Researcher: The target is the inhibitor I9 domain-containing protein from Tulasnella calospora MUT 4182.

Target sequence: MSTTGTPTAPRGDGSANYIVVFKTNATQDEISSFIRGVKDQGATVNHTYTNAFKGFSAMMKPAHMRSLREHNIIEYIEPDQIVTISPANPTPQAAEPQK

Starting minibinder: DFLIDLIIEAMRKLKKQMPPKLQEKAQKIIEILEELKKDGSGFEEKVKAIGELLQEFIKEVAEMPDENREKLLAVVEEIYILLMIFYRRHQKQQ

Predicted starting complex, target first:
């Protein structure tokens, strides 16, 4: 078994949810490649945002988050713990309490 | 001013797609945002008021019978996300 046995719905390794905001000039190809790379490094992407801003929410370790913050297409990254409305996936008729 | 300009722009686009009753509410939100941009006084009270108005917006948009309901809901929810980030970052600067 892995080291933490049965972690909570978060991984239990100190990972937290973050909202990542891209710069306005980030292209869709750059965004798609970036998100793919983030997933490959072990983050869990919860939702992508394309309607009012370009961004995504993901669970990752703080050290991973800090390395992403320095990338040239990132405007900034914020913890997701204060944002309580469901960032809806493309299924708009449900507030999604768990993803 | 990246966040507040983005929120205002998104609200203006949203307003154009609303029935007249919701346009008035959207305009009220825009006016409060413009006050915050010009003068930061009453920041916490104004952000709370905007947040409450946005939550009412979400409820009203969710009840629309329109094919565009899903897209409009996503826009409103993303605006709310931006507002909360804007609030949190302001708290860090204090």
């Amino acid at each position: 078994m892995s080291t933490t046995g049965t972690p909570t719905a978060p991984r239990g390794d100190g990972s937290a949810n973050y909202i990542v905001v891209f710069k306005t000039n980030a292209t869709q190809d750059e965004i798609s490649s970036f998100i793919r790379g983030v997933k490959d490094q072990g983050a869990t992407v919860n939702h992508t945002y394309t309607n009012a801003f370009k961004g995504f929410s993901a669970m990752m370790k703080p050290a991973h988050m800090r390395s992403l913050r320095e990338h040239n297409i990132i405007e900034y990254i914020e913890p997701d713990q204060i944002v309580t409305i469901s960032p809806a996936n493309p299924t708009p008729q449900a507030a999604e309490p768990q993803k | 001013d990246f966040l507040i300009d983005l929120i205002i722009e998104a609200m203006r686009k949203l307003k154009k797609q609303m029935p007249p009753k919701l346009q008035e509410k959207a305009q009220k939100i825009i006016e409060i945002l413009e006050e915050l941009k010009k003068d930061g006084s009453g920041f916490e009270e104004k952000v709370k008021a905007i947040g409450e108005l946005l939550q009412e917006f979400i409820k009203e948009v969710a009840e629309m019978p329109d094919e565009n309901r899903e897209k409009l809901l996503a826009v409103v929810e993303e605006i709310y996300i931006l507002l909360m980030i804007f609030y949190r970052r302001h708290q860090k600067q204090q």

Modeller: All structures and binding changes here are computational predictions, not observations.

Researcher: What does L3W/R88M do to the binder?

Modeller: Leu3, in helix 1, rests on target Tyr76; Arg88, in helix 4, salt-bridges target Glu78 and hydrogen-bonds to target Pro79's backbone. The modelled interface holds level. Trp3 adds target Val21, perhaps offsetting the polar bonds Met88 cannot make. Only improvements carry forward, so the start remains the best design so far.

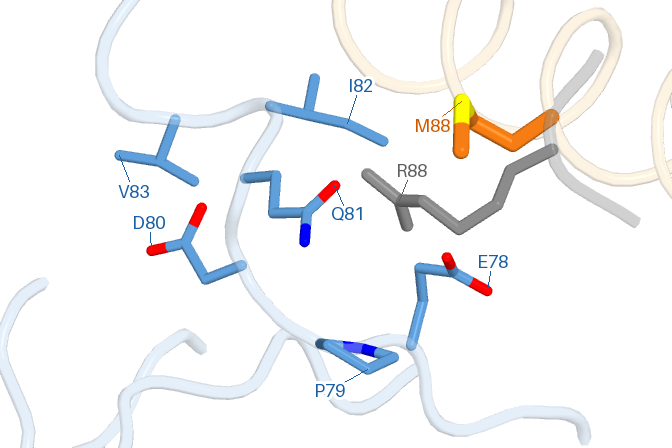
R88M near target Glu78, Pro79 and Gln81, with the old side chain gray, the new one orange and target residues blue. In every panel, a dashed line is a polar contact in that particular model; a bond that most other predictions lack is treated as absent in the text.

Researcher: And E70Q/A74G, in helix 4?

Modeller: Glu70 has no lasting target contact, while Ala74 lies against target Asn51. The calculation has no real preference. Gly74 only grazes Asn51, suggesting the methyl group contributes little.

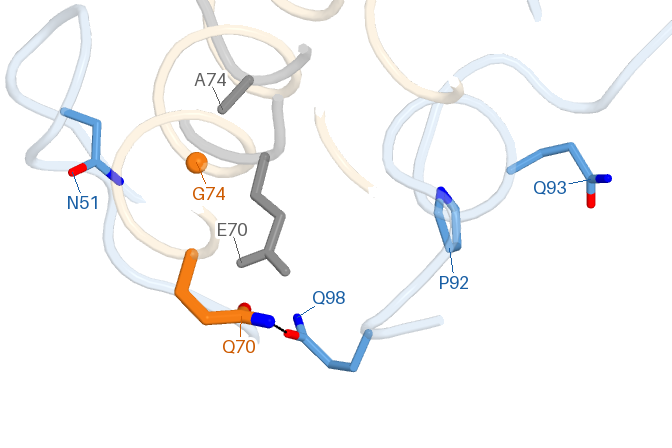
E70Q/A74G with target Asn51, Pro92 and Gln93.

Researcher: What about V75S/I85Y, along the same helix?

Modeller: Val75 meets target Asn51, and binder Ile85 sits on target Ile19, Tyr76 and Glu78. The modelled interface deteriorates. Ser75 keeps little contact; Tyr85 retains Ile19 and hydrogen-bonds to target Asp80 but leaves Tyr76 and Glu78. Lost packing at either position could be responsible.

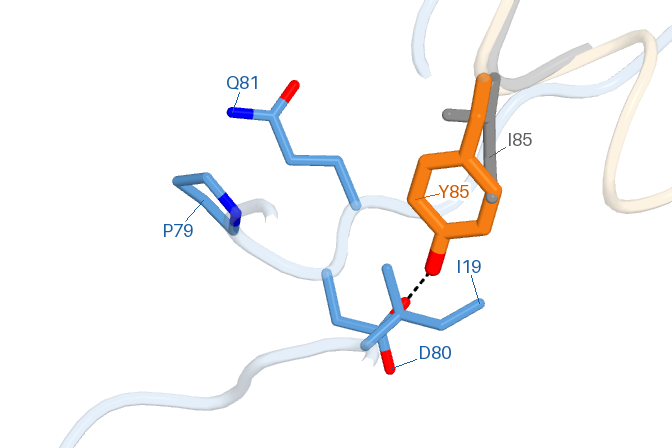
I85Y with target Ile19, Pro79 and Asp80.

Researcher: How does A10V/E78L fare?

Modeller: Ala10, in helix 1, brushes target Ala52. Binder Glu78, in helix 4, nestles against target Tyr49 and Phe53 and hydrogen-bonds to the loop backbone of target Thr50, Asn51 and Ala52. This mutant is strongly disfavored by the calculation. No reliable pose emerges, plausibly because leucine cannot accept those hydrogen bonds.

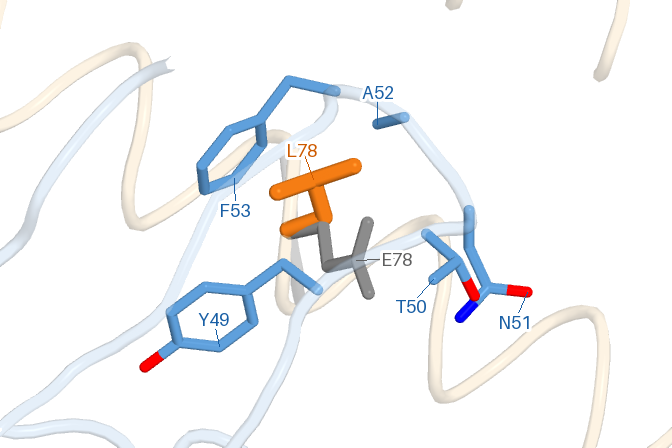
E78L overlaid on the earlier pose, beside target Tyr49 through Phe53.

Researcher: What comes of E70Y/I79Y?

Modeller: Binder Glu70 has no steady partner, and Ile79 skims target Ala52. The modelled interface deteriorates. Neither tyrosine gains contact, and binder Phe2 leaves target Val21, but the contacts offer no clear explanation.

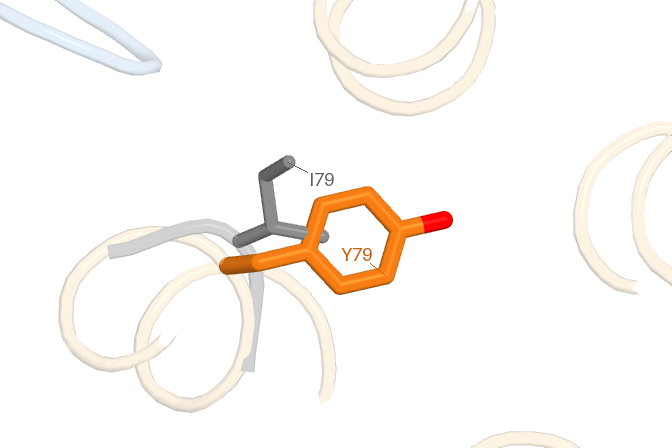
I79Y, with no target residue close enough to draw.

Researcher: And F2N/R89F?

Modeller: Phe2, in helix 1, covers target Val21, Glu75 and Tyr76; Arg89, in helix 4, leans on Tyr76 and salt-bridges target Glu78. The prediction is essentially unchanged. Phe89 keeps Tyr76 while Asn2 hardly reaches it, so the Phe2 ring and this salt bridge both seem dispensable.

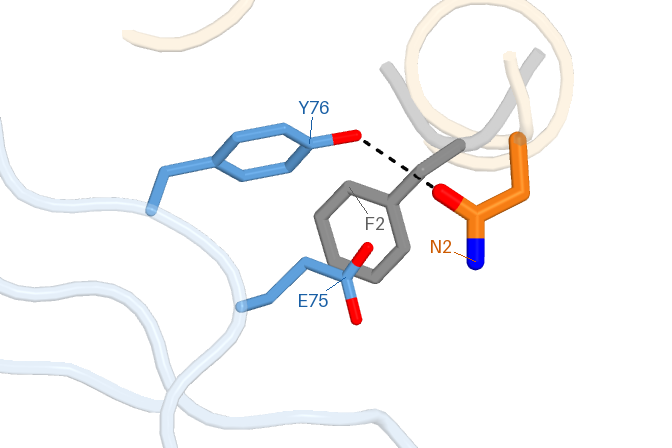
F2N with target Glu75 and Tyr76.

Researcher: What happens with E70L/I85K?

Modeller: Binder Glu70 is unengaged, while binder Ile85 contacts target Ile19, Tyr76 and Glu78. The modelled interface deteriorates sharply. Leu70 stays unengaged. Lys85 keeps Ile19 and salt-bridges target Asp80, but the binder shifts, losing its hydrogen bond to target Thr50. A charge probably suits this largely hydrophobic patch poorly.

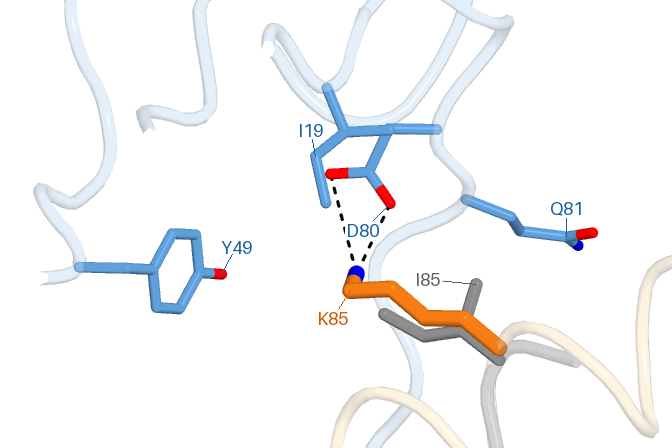
I85K with target Ile19, Tyr49 and Asp80.

Researcher: How about E78D/K92H?

Modeller: Binder Glu78 grips the target's Thr50 to Ala52 backbone, and Lys92, late in helix 4, pairs with target Glu78. The calculation disfavors this mutant. Asp78 misses Thr50, presumably because it is shorter, and His92 loses the salt bridge. Either loss could matter.

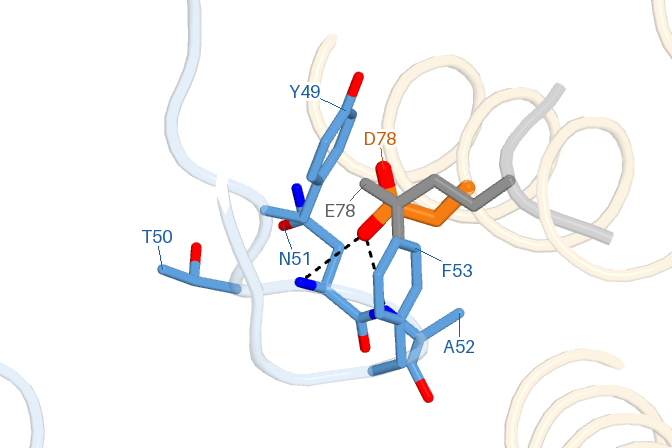
E78D with target Tyr49 through Phe53.

Researcher: What does R88P/R89Q do?

Modeller: Both binder arginines form salt bridges with target Glu78. The modelled interface deteriorates. Pro88 has no stable contact, though Gln89 hydrogen-bonds to that glutamate. Removing both charges may be costly, and proline may also strain the helix.

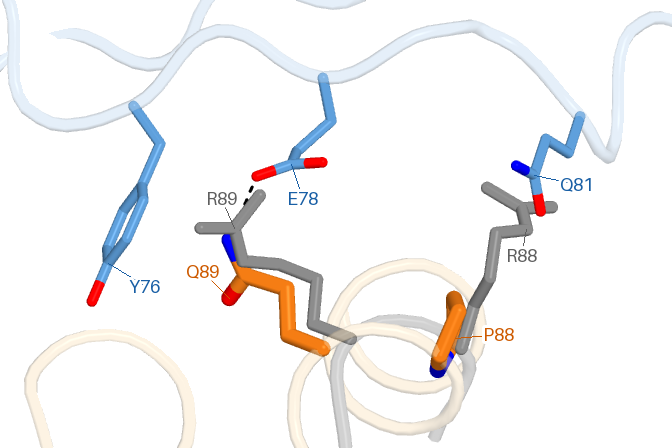
R88P/R89Q with target Tyr76, Glu78 and Gln81.

Researcher: And I79F/R88W?

Modeller: Ile79 grazes target Ala52; Arg88 engages target Glu78 and Pro79. The pair is disfavored by the calculation. Phe79 adds nothing, and Trp88 lies on target Gln81 instead. Both mutants with an aromatic residue at binder position 79 lose ground, hinting that bulk fits badly there, though neither isolates it.

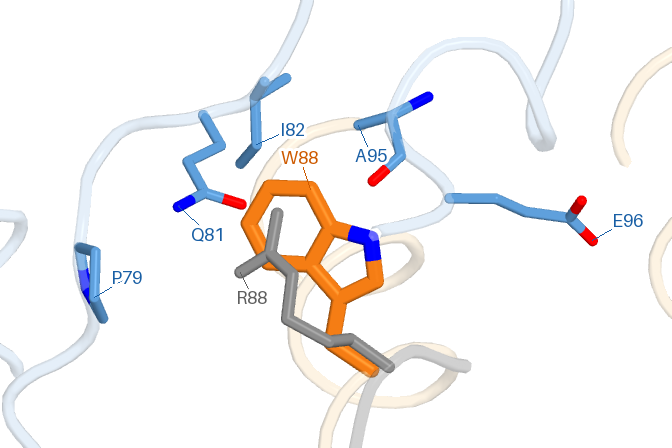
R88W with target Pro79, Gln81 and Ile82.

Researcher: What about L3V/L6G, in helix 1?

Modeller: Leu3 touches target Tyr76, and Leu6 just reaches target Ala52 and Phe53. The modelled interface is about as good as before. Val3 retains Tyr76 and Gly6 loses contact, suggesting neither leucine is essential.

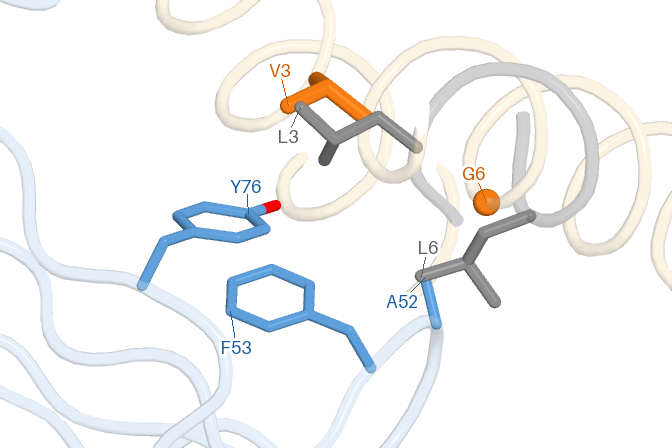
L3V/L6G with target Ala52, Phe53 and Tyr76.

Researcher: How does K71R/I81A fare, in helix 4?

Modeller: Lys71 brushes target Asn51, while Ile81 fits against target Tyr49, Phe53 and Val83. The modelled interface deteriorates greatly. Arg71 behaves like the lysine, but Ala81 holds none of those partners, so lost hydrophobic packing is the likely cause.

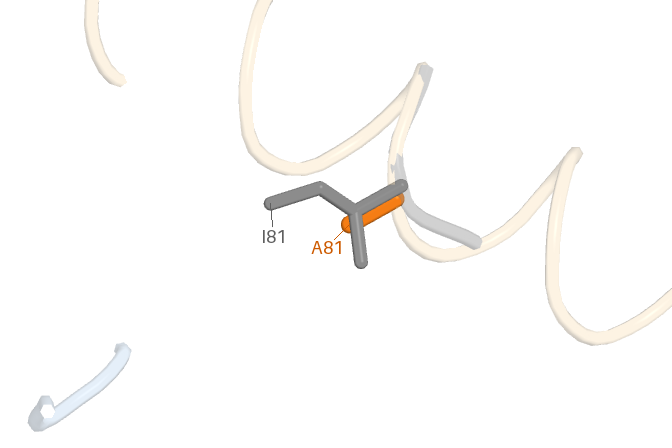
I81A, with no target residue near enough to show.

Researcher: And F2N/I81S?

Modeller: Phe2 lies over target Val21, Glu75 and Tyr76, and Ile81 over target Tyr49, Phe53 and Val83. The calculation heavily disfavors the mutant and finds no dependable pose. Since F2N is tolerated alongside R89F, suspicion falls on the small, polar Ser81.

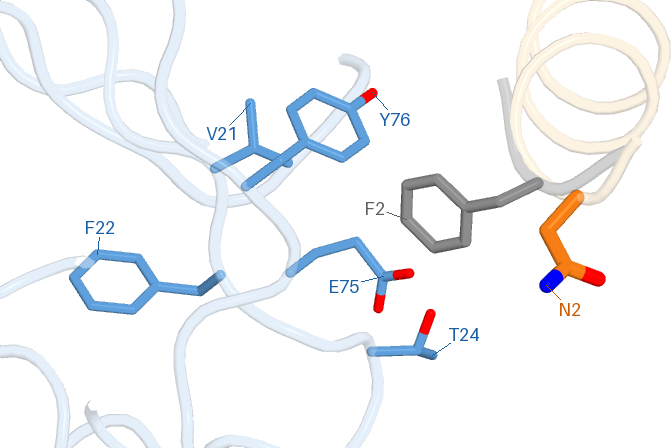
F2N overlaid on the earlier pose, beside target Val21, Glu75 and Tyr76.

Researcher: What comes of Q55F/R88Y?

Modeller: Gln55, in helix 3, lacks a steady partner; Arg88 bonds to target Glu78 and Pro79. The modelled interface changes little. Phe55 finds no partner either, and Tyr88 rests against that glutamate. Binder Arg89 and Lys92 may supply enough positive charge.

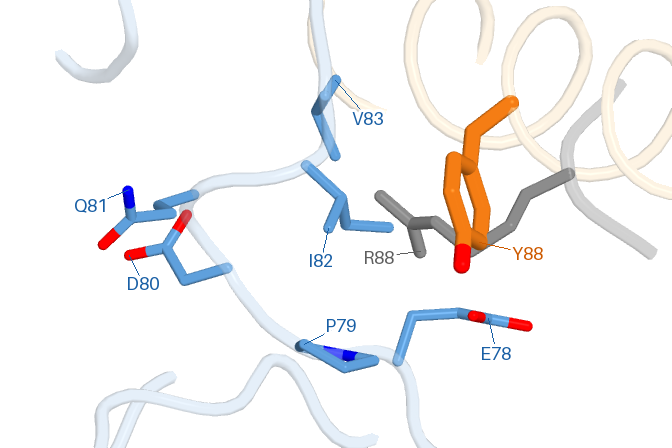
R88Y with target Glu78, Pro79 and Gln81.

Researcher: How about A10E/L82M?

Modeller: Ala10 skims target Ala52, and Leu82, in helix 4, presses on target Phe53. Neither version is clearly favored. Both new side chains contact Ala52 and Met82 keeps Phe53, so methionine appears an adequate substitute.

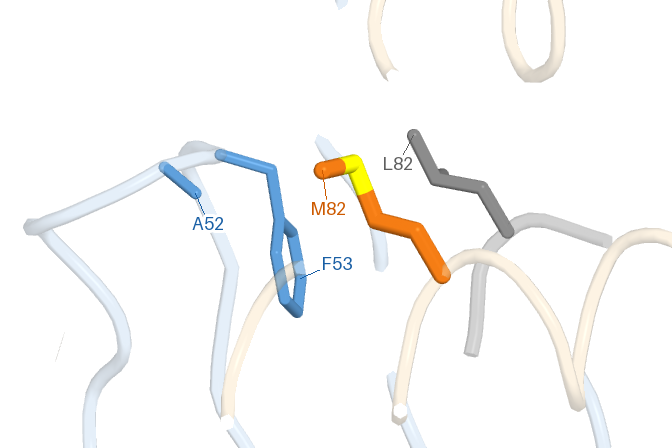
L82M with target Ala52 and Phe53.

Researcher: What happens with L3E/I85M?

Modeller: Binder Leu3 and Ile85 share target Tyr76, with Ile85 also on target Ile19 and Glu78. The modelled interface improves, making this the best design so far. Glu3 hydrogen-bonds to Tyr76, and in a shifted pose Met85 spans target Ile19, Val21, Phe53 and Tyr76. Flexible, nonpolar methionine may fill this patch better, though either mutation could drive the gain.

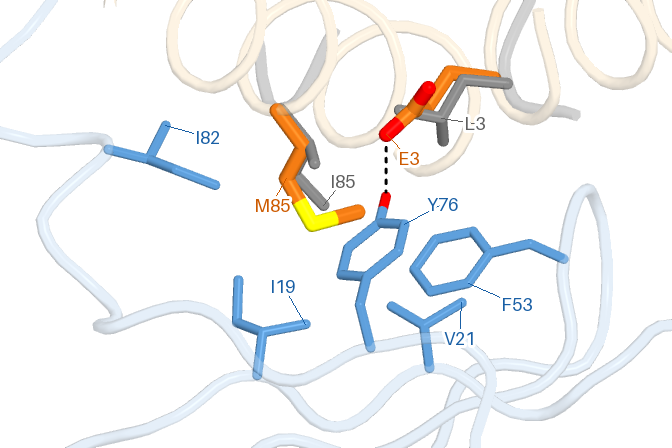
L3E/I85M with target Ile19, Val21, Phe53 and Tyr76.

Researcher: And K48Y/K92R on that design?

Modeller: Lys48, in helix 3, touches target Ala88; Lys92 salt-bridges target Glu78. This mutant is favored by the calculation and becomes the best design so far. Tyr48 merely grazes target Pro87, Arg92 keeps the bridge, and a shift brings binder Met85 against target Glu78. Other contacts disappear, so the reason is unclear.

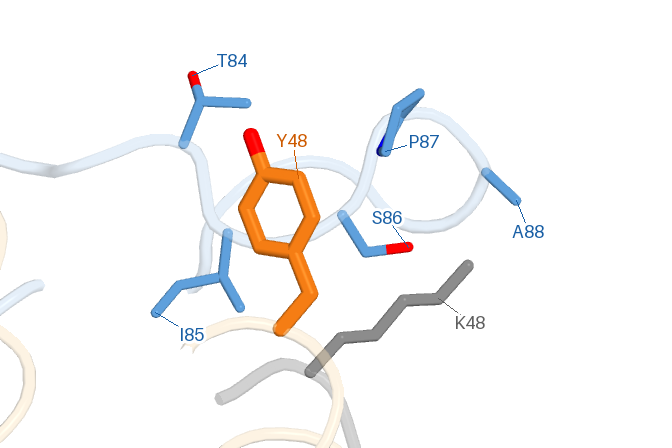
K48Y with target Ser86, Pro87 and Ala88.

Researcher: What does E3I/E78K do from there?

Modeller: Binder Glu3 hydrogen-bonds to target Tyr76, and binder Glu78 to the target's Thr50 to Ala52 loop. The modelled interface deteriorates severely, leaving no credible pose. Lysine cannot accept hydrogen bonds from backbone amides, which probably matters most, although Ile3 also gives up a polar group.

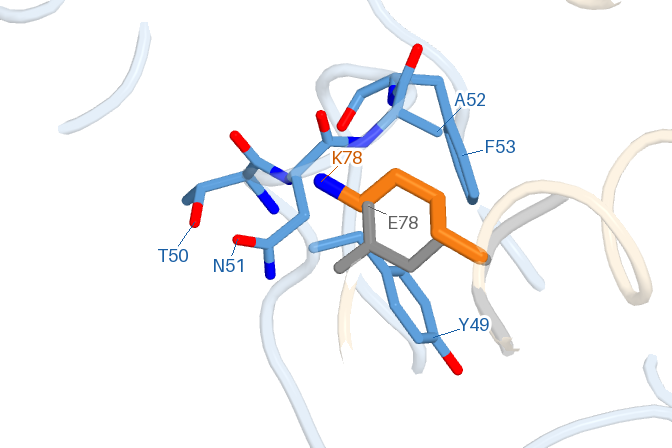
E78K overlaid on the earlier pose, beside target Tyr49 through Phe53.

Researcher: Which design is best overall?

Modeller: The one carrying L3E/K48Y/I85M/K92R, which the calculation strongly favors over the start.

Its sequence: DFEIDLIIEAMRKLKKQMPPKLQEKAQKIIEILEELKKDGSGFEEKVYAIGELLQEFIKEVAEMPDENREKLLAVVEEIYILLMMFYRRHQRQQ

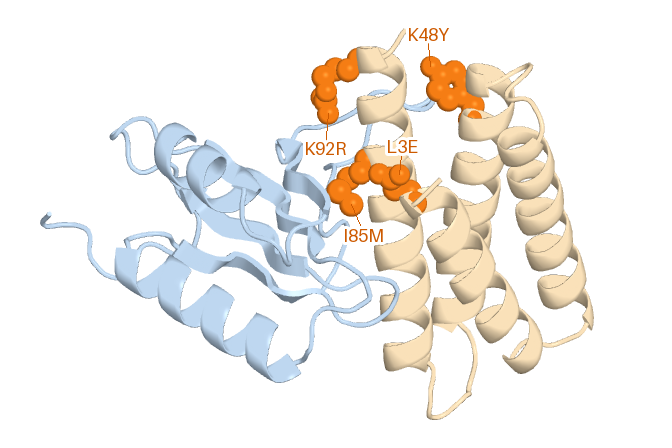
The final complex, with the target pale blue, the binder pale orange and the mutated side chains as orange spheres.

Researcher: What does this target want from a binder?

Modeller: The predictions favor an interface carried by helix 4, though paired mutations make each position's role an inference. Binder position 78 suits glutamate, which reaches the backbone of target Thr50, Asn51 and Ala52. Positions 81, 82 and 85 suit sizeable nonpolar side chains, here isoleucine, leucine and methionine, covering target Tyr49, Phe53, Ile19, Val21 and Tyr76. Positive charge among binder positions 88, 89 and 92 complements target Glu78, and binder Glu3 offers target Tyr76 a hydrogen bond.

They disfavor mutants that shorten, neutralize or reverse the binder's acid at 78, shrink 81, put lysine or tyrosine at 85, place aromatics at 79, or combine proline at 88 with a neutral 89.